# Varying an antibody Fv against an HTH DNA-binding protein

The target was an HTH DNA-binding protein from Caudoviricetes.

Target sequence: MKPSAVLTPEGLDSLITTQEAAALCGVSAATIRTWANRGYVDTQGVGRRLEPKGRDRQGRNLYLLLDVAKAENATRMRRARRV

Starting Fv, numbered sequentially along each chain: VH: QVQLPESGPRLVKPSETLSLTCSVSGESIDDKFYLWTWIRQHPGKGLEWIGNIDYNGDTDYSPSLKTRLTISIDTSKNQFYLRLNSATAADTAVYYCARIDEFMDPGGDPAAVIDVWGQGTTVTVSS VL: DIVMTQSPLSLPVTPGEPASISCRSSQSLLDTLGNNHLDWYLQKPGQSPQLLIYLASKRYSGVPDRFSGSGSGTYFTLKISRVEAEDVGVYYCMQVLDDTFTFGQGTKVEIK

Every structure and binding effect described here came from computation, not experiment.

## VH F to L at position 33 and F to Y at position 103

VH F33 in CDR-H1 packed against target N37 and R38, and VH F103 in CDR-H3 against R38. This variant's predicted affinity came out behind the starting design, which remained the baseline. Both replacements kept those contacts, but VL G34 lost its backbone hydrogen bond to target R79. Neither change could be blamed individually.

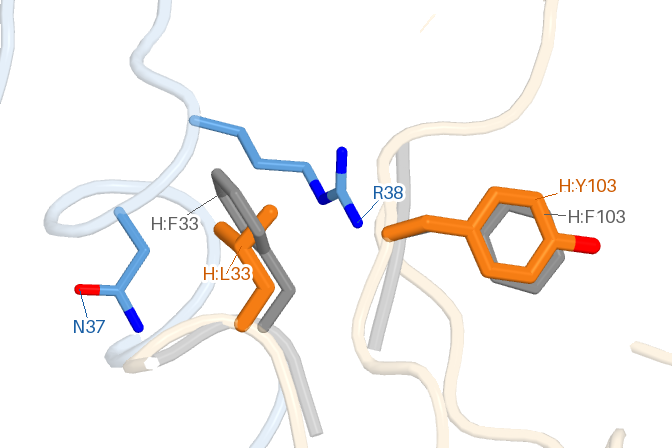
VH F to L at position 33 and F to Y at position 103 beside target N37 and R38, with old side chains gray, new ones orange and target residues blue. Throughout, dashed lines are the polar contacts of just the one model drawn; some don't hold up in repeat predictions, and the text doesn't count them.

## VH P to K at position 110

VH P110 in CDR-H3 rested on T31 and T34 of a target helix. Lysine here yielded a much looser predicted binder and was dropped. No reliable pose emerged, but a long, positive side chain plausibly fitted poorly against this arginine-rich target.

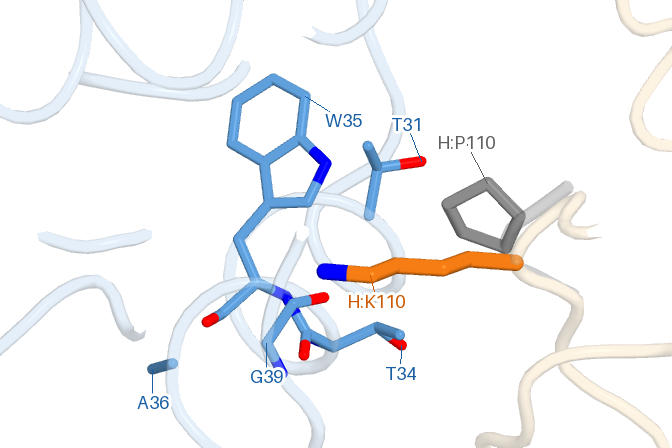
VH P to K at position 110, overlaid on the baseline pose near target T31, T34 and W35.

## VH D to L at position 109 and VL G to N at position 34

VH D109 formed salt bridges with target R79 and R82, while the backbone of VL G34 in CDR-L1 hydrogen-bonded to R79. Together, the changes disfavored predicted binding and were not kept. VL N34 retained the backbone bond, but VH L109 merely packed on R79, and VH F103 left target R38. Losing the charge pairing was a likely cost, though it was not tested alone.

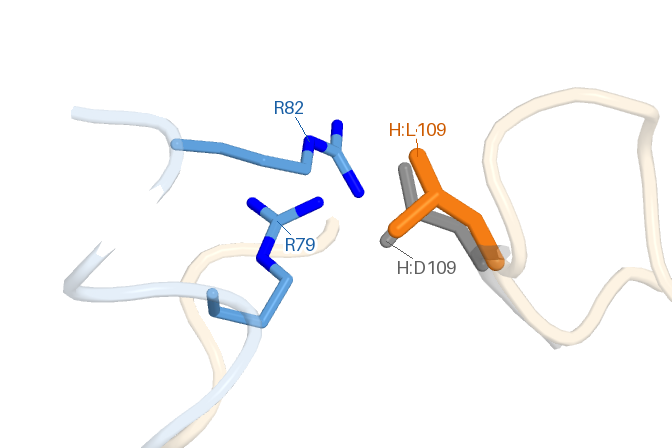
VH D to L at position 109 beside target R79 and R82.

## VH G to F at position 108 and VL L to N at position 97

The backbone of VH G108 hydrogen-bonded to target R78, and VL L97 in CDR-L3 packed on target S28. Predicted affinity fell far behind the baseline, which stood. VH F108 lay against target R38 instead, VL N97 found no stable contact, and VL G34 lost its bond to target R79. Either a less flexible loop or the lost leucine packing might have been responsible.

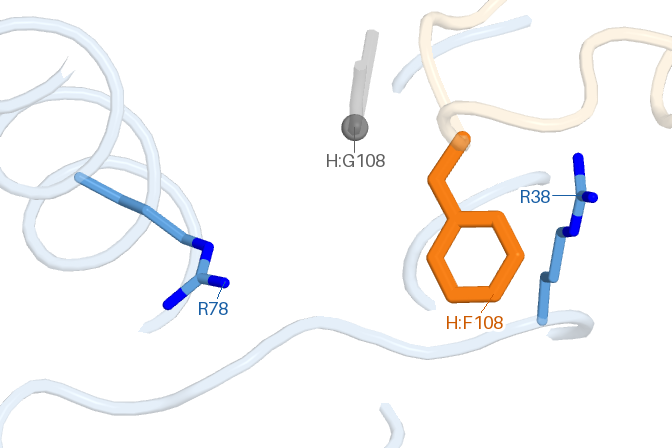
VH G to F at position 108 with target R38 and R78.

## VL D to R at position 31 and G to N at position 34

VL D31 packed on target V27, and VL G34 bonded through its backbone to target R79. The pair yielded a far looser modelled binder and was discarded. VL R31 touched target G26 and V27, and VL D99 gained a salt bridge to target R33. However, VL N34 only grazed target R79, and VL N35 lost its hydrogen bond there. Reversing a charge near target arginines may have unsettled CDR-L1.

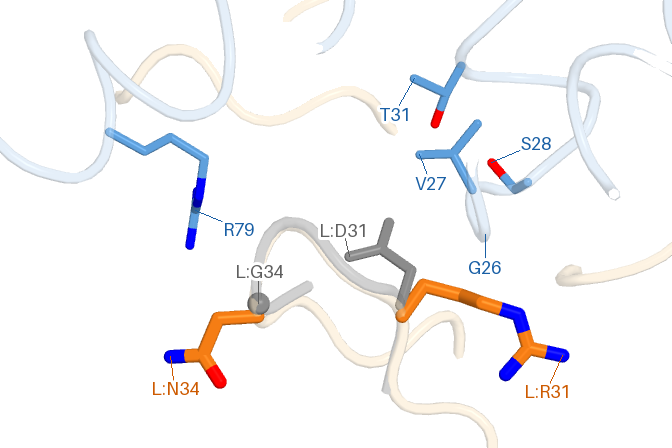
VL D to R at position 31 and G to N at position 34 near target G26, V27 and R79.

## VH F to L at position 103 and P to A at position 110

VH F103 lay against target R38, and VH P110 against target T31 and T34. These changes favored predicted binding, and both entered the baseline. VH A110 kept the threonine contacts, VH L103 only brushed target T34 and R38, and VH M104 gained packing on R38, while VL L33 left target W35. Smaller side chains may have let CDR-H3 settle more comfortably on the helix.

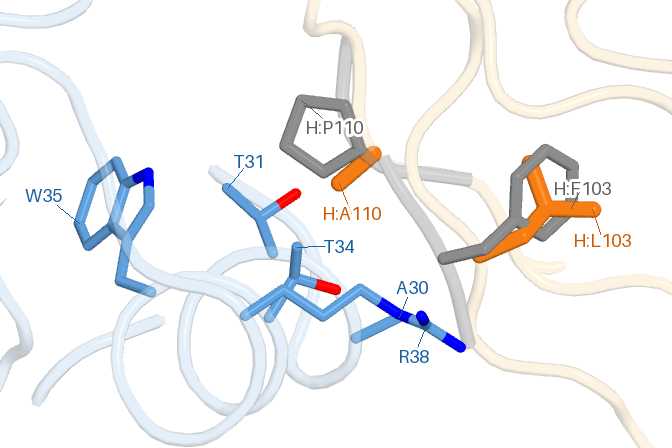
VH P to A at position 110 and F to L at position 103 near target T31, T34 and R38.

## VH E to D at position 102

VH E102 packed on target A30 and R33, formed a salt bridge with R33 and made a backbone hydrogen bond to R38. The aspartate variant's computed affinity came out behind, so glutamate stayed. The packing and salt bridge survived, but the backbone bond vanished, as did the bonds from VL G34 and N35 to target R79. Despite some new contacts elsewhere, the shorter side chain probably shifted the fit unfavorably.

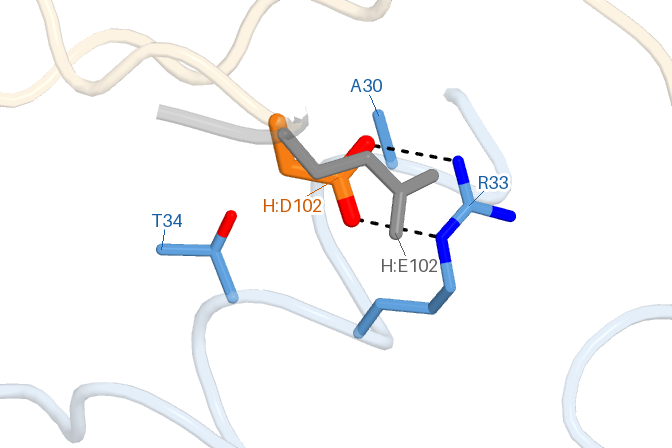
VH E to D at position 102 beside target A30, R33 and T34.

## VH D to I at position 58

VH D58 in CDR-H2 packed against R60 on a target strand, without forming a salt bridge. Isoleucine yielded a tighter predicted binder and joined the baseline. It covered target G59 as well as R60, although VH M104 lost contact with target R38. A nonpolar side chain likely suited this patch better than a charge that had to shed water without gaining a partner.

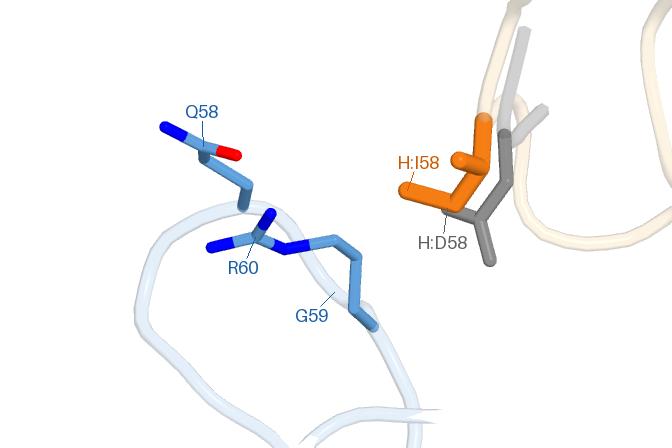
VH D to I at position 58 against target Q58, G59 and R60.

## VH I to F at position 58

VH I58 packed on target G59 and R60. Phenylalanine strongly disfavored predicted binding, so isoleucine remained. The ring kept both contacts and added target Q58, so the contacts alone did not explain the drop. The site may have preferred a compact, branched shape to a broad, rigid ring.

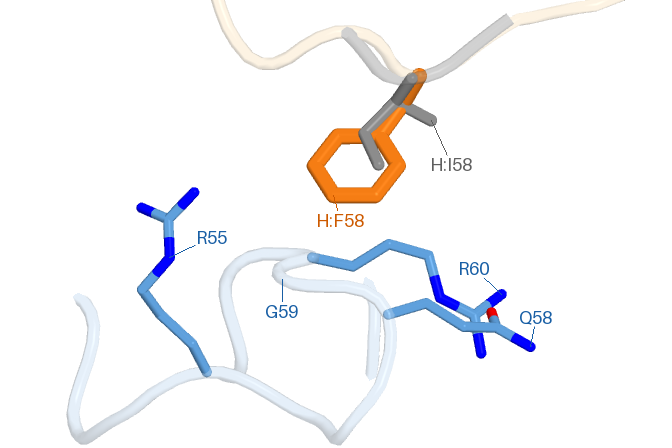
VH I to F at position 58 near target R55, Q58, G59 and R60.

## VL L to E at position 33 and G to H at position 34

VL L33 nestled among target V27, T75 and R76, and both it and VL G34 made backbone hydrogen bonds to target R79. Predicted affinity came out far behind, leaving the baseline unchanged. The complex could not be modelled confidently. Burying a charge in place of leucine, or crowding the glycine position, could each have been costly.

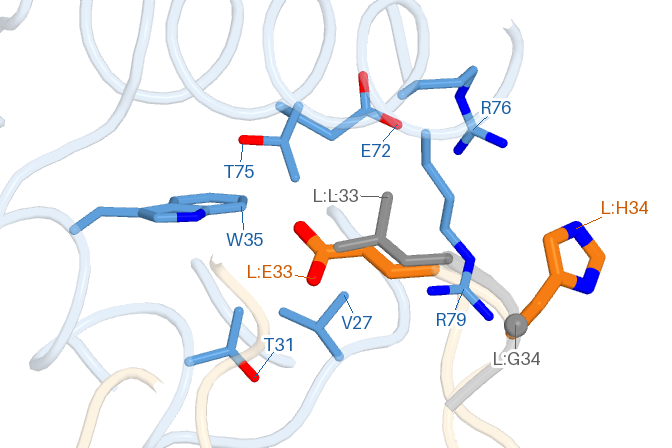
VL L to E at position 33 and G to H at position 34, overlaid on the baseline pose near target V27, T75, R76 and R79.

## VH K to R at position 32 and I to F at position 58

VH K32 in CDR-H1 packed on target N37, bonded to it through the backbone and sat near the similarly charged target R49. VH I58 covered target G59 and R60. The combination yielded a much looser predicted binder and was set aside. Its pose was uncertain, and since the phenylalanine had already fared badly alone, little could be inferred about the arginine.

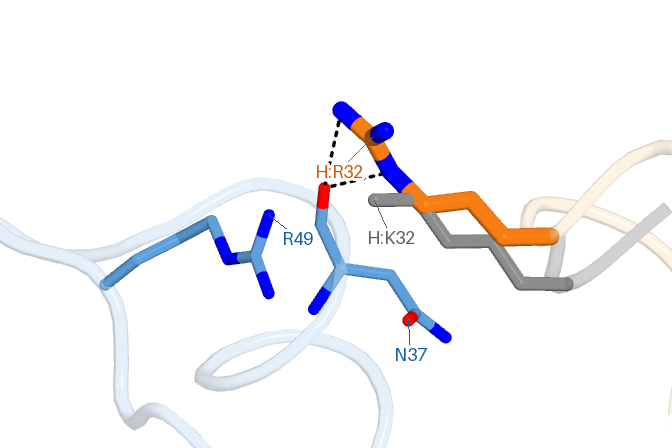
VH K to R at position 32 near target N37 and R49.

## VH L to F at position 103

VH L103 made only glancing contact with target T34 and R38. Restoring phenylalanine had a roughly neutral influence on predicted binding, and leucine stayed. The ring touched the same residues just as lightly. This suggested that the earlier paired gain owed more to VH A110.

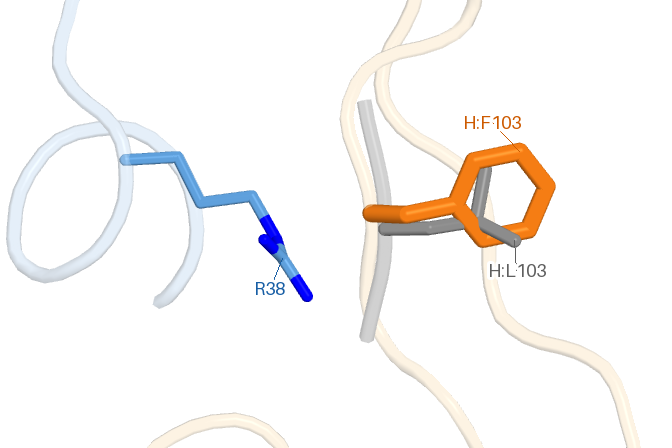
VH L to F at position 103 beside target R38.

## VH K to I at position 32 and VL L to W at position 33

VH K32 contacted target N37, while VL L33 packed among target V27, T75 and R76 and bonded to R79. The variant's modelled affinity trailed far behind the baseline, which was retained. No dependable pose was found. Tryptophan may have overfilled the leucine's site, but the VH change could also have contributed.

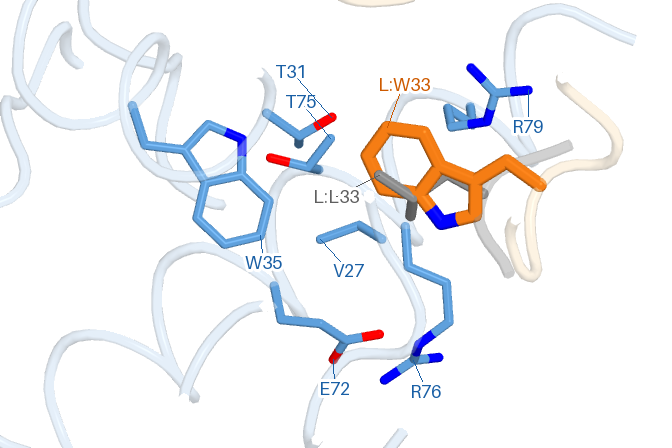
VL L to W at position 33 among target V27, W35, T75 and R76.

## VH N to Y at position 56 and L to M at position 103

In the baseline, VH N56 in CDR-H2 hydrogen-bonded to target R55, and VH L103 skimmed target T34 and R38. The changes yielded a predicted binder about equivalent to the baseline and were not adopted. VH Y56 traded the bond for packing on target R55 and N61, while VH M103 remained peripheral. VH K32 moved from target N37 toward R38. Gains and losses may have cancelled.

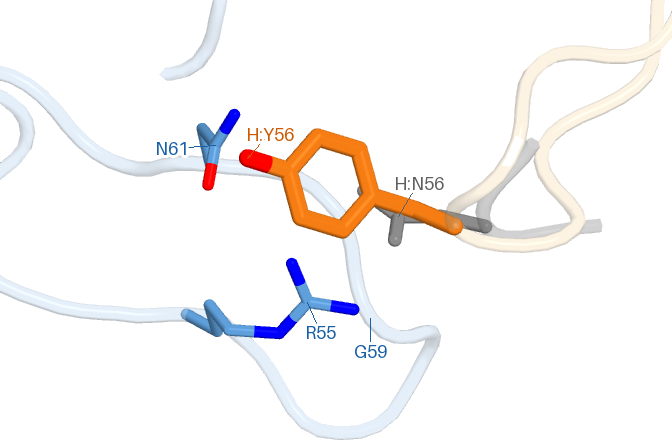
VH N to Y at position 56 near target R55, G59 and N61.

## VL T to N at position 32 and T to P at position 100

VL T32 hydrogen-bonded to the backbone of target C25 and G26 and packed on G26. VL T100 in CDR-L3 had no lasting target contact. The pair favored predicted binding and was carried forward. VL N32 kept the bond to C25 and a backbone-to-backbone bond with G26, and now packed on both, although VH N56 lost its bond to target R55. VL P100 remained out of contact. Closer packing or a proline-stiffened loop might have helped, but neither change was isolated.

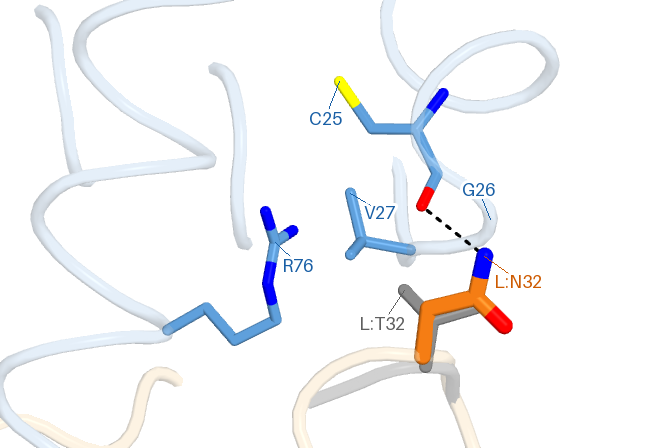
VL T to N at position 32 near target C25, G26 and V27.

## The resulting design

The best design combined VH I58, L103 and A110 with VL N32 and P100. Its predicted binding was far better than that of the starting Fv, and its interface was modelled with confidence.

Final sequence: VH: QVQLPESGPRLVKPSETLSLTCSVSGESIDDKFYLWTWIRQHPGKGLEWIGNIDYNGITDYSPSLKTRLTISIDTSKNQFYLRLNSATAADTAVYYCARIDELMDPGGDAAAVIDVWGQGTTVTVSS VL: DIVMTQSPLSLPVTPGEPASISCRSSQSLLDNLGNNHLDWYLQKPGQSPQLLIYLASKRYSGVPDRFSGSGSGTYFTLKISRVEAEDVGVYYCMQVLDDPFTFGQGTKVEIK

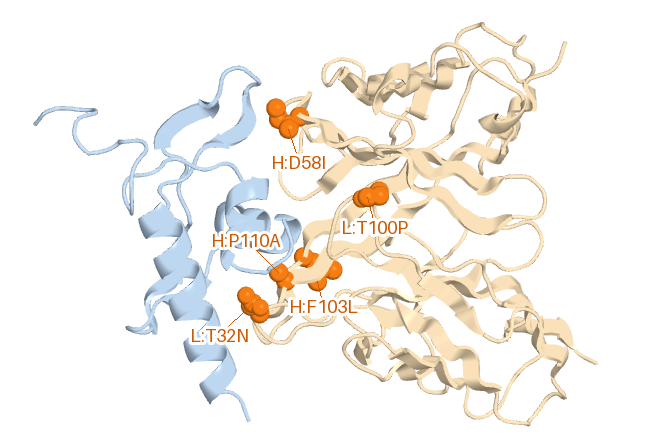
The final complex, with the target pale blue, the binder pale orange and side chains that differ from the start as orange spheres.

## What the predictions favored against this target

The predictions favored an acidic CDR-H3, with VH D101 facing target R38, a full-length glutamate at VH 102 facing R33, and VH D109 facing R79 and R82. They preferred a small residue at VH 110 against target T31 and T34, and a compact hydrophobic one at VH 58 against target G59 and R60. VH 103 tolerated leucine, phenylalanine or methionine.

In CDR-L1, the best model placed a polar side chain at VL 32 against the target backbone, leucine at VL 33 among target V27, T75 and R76, and hydrogen bonds from VL L33, G34 and N35 to target R79.

The clearest changes to avoid were lysine at VH 110, phenylalanine at VH 58 and aspartate at VH 102. Paired changes also cautioned against removing the acid at VH 109, placing charge or bulk at VL 33, and replacing the glycines at VH 108 and VL 34.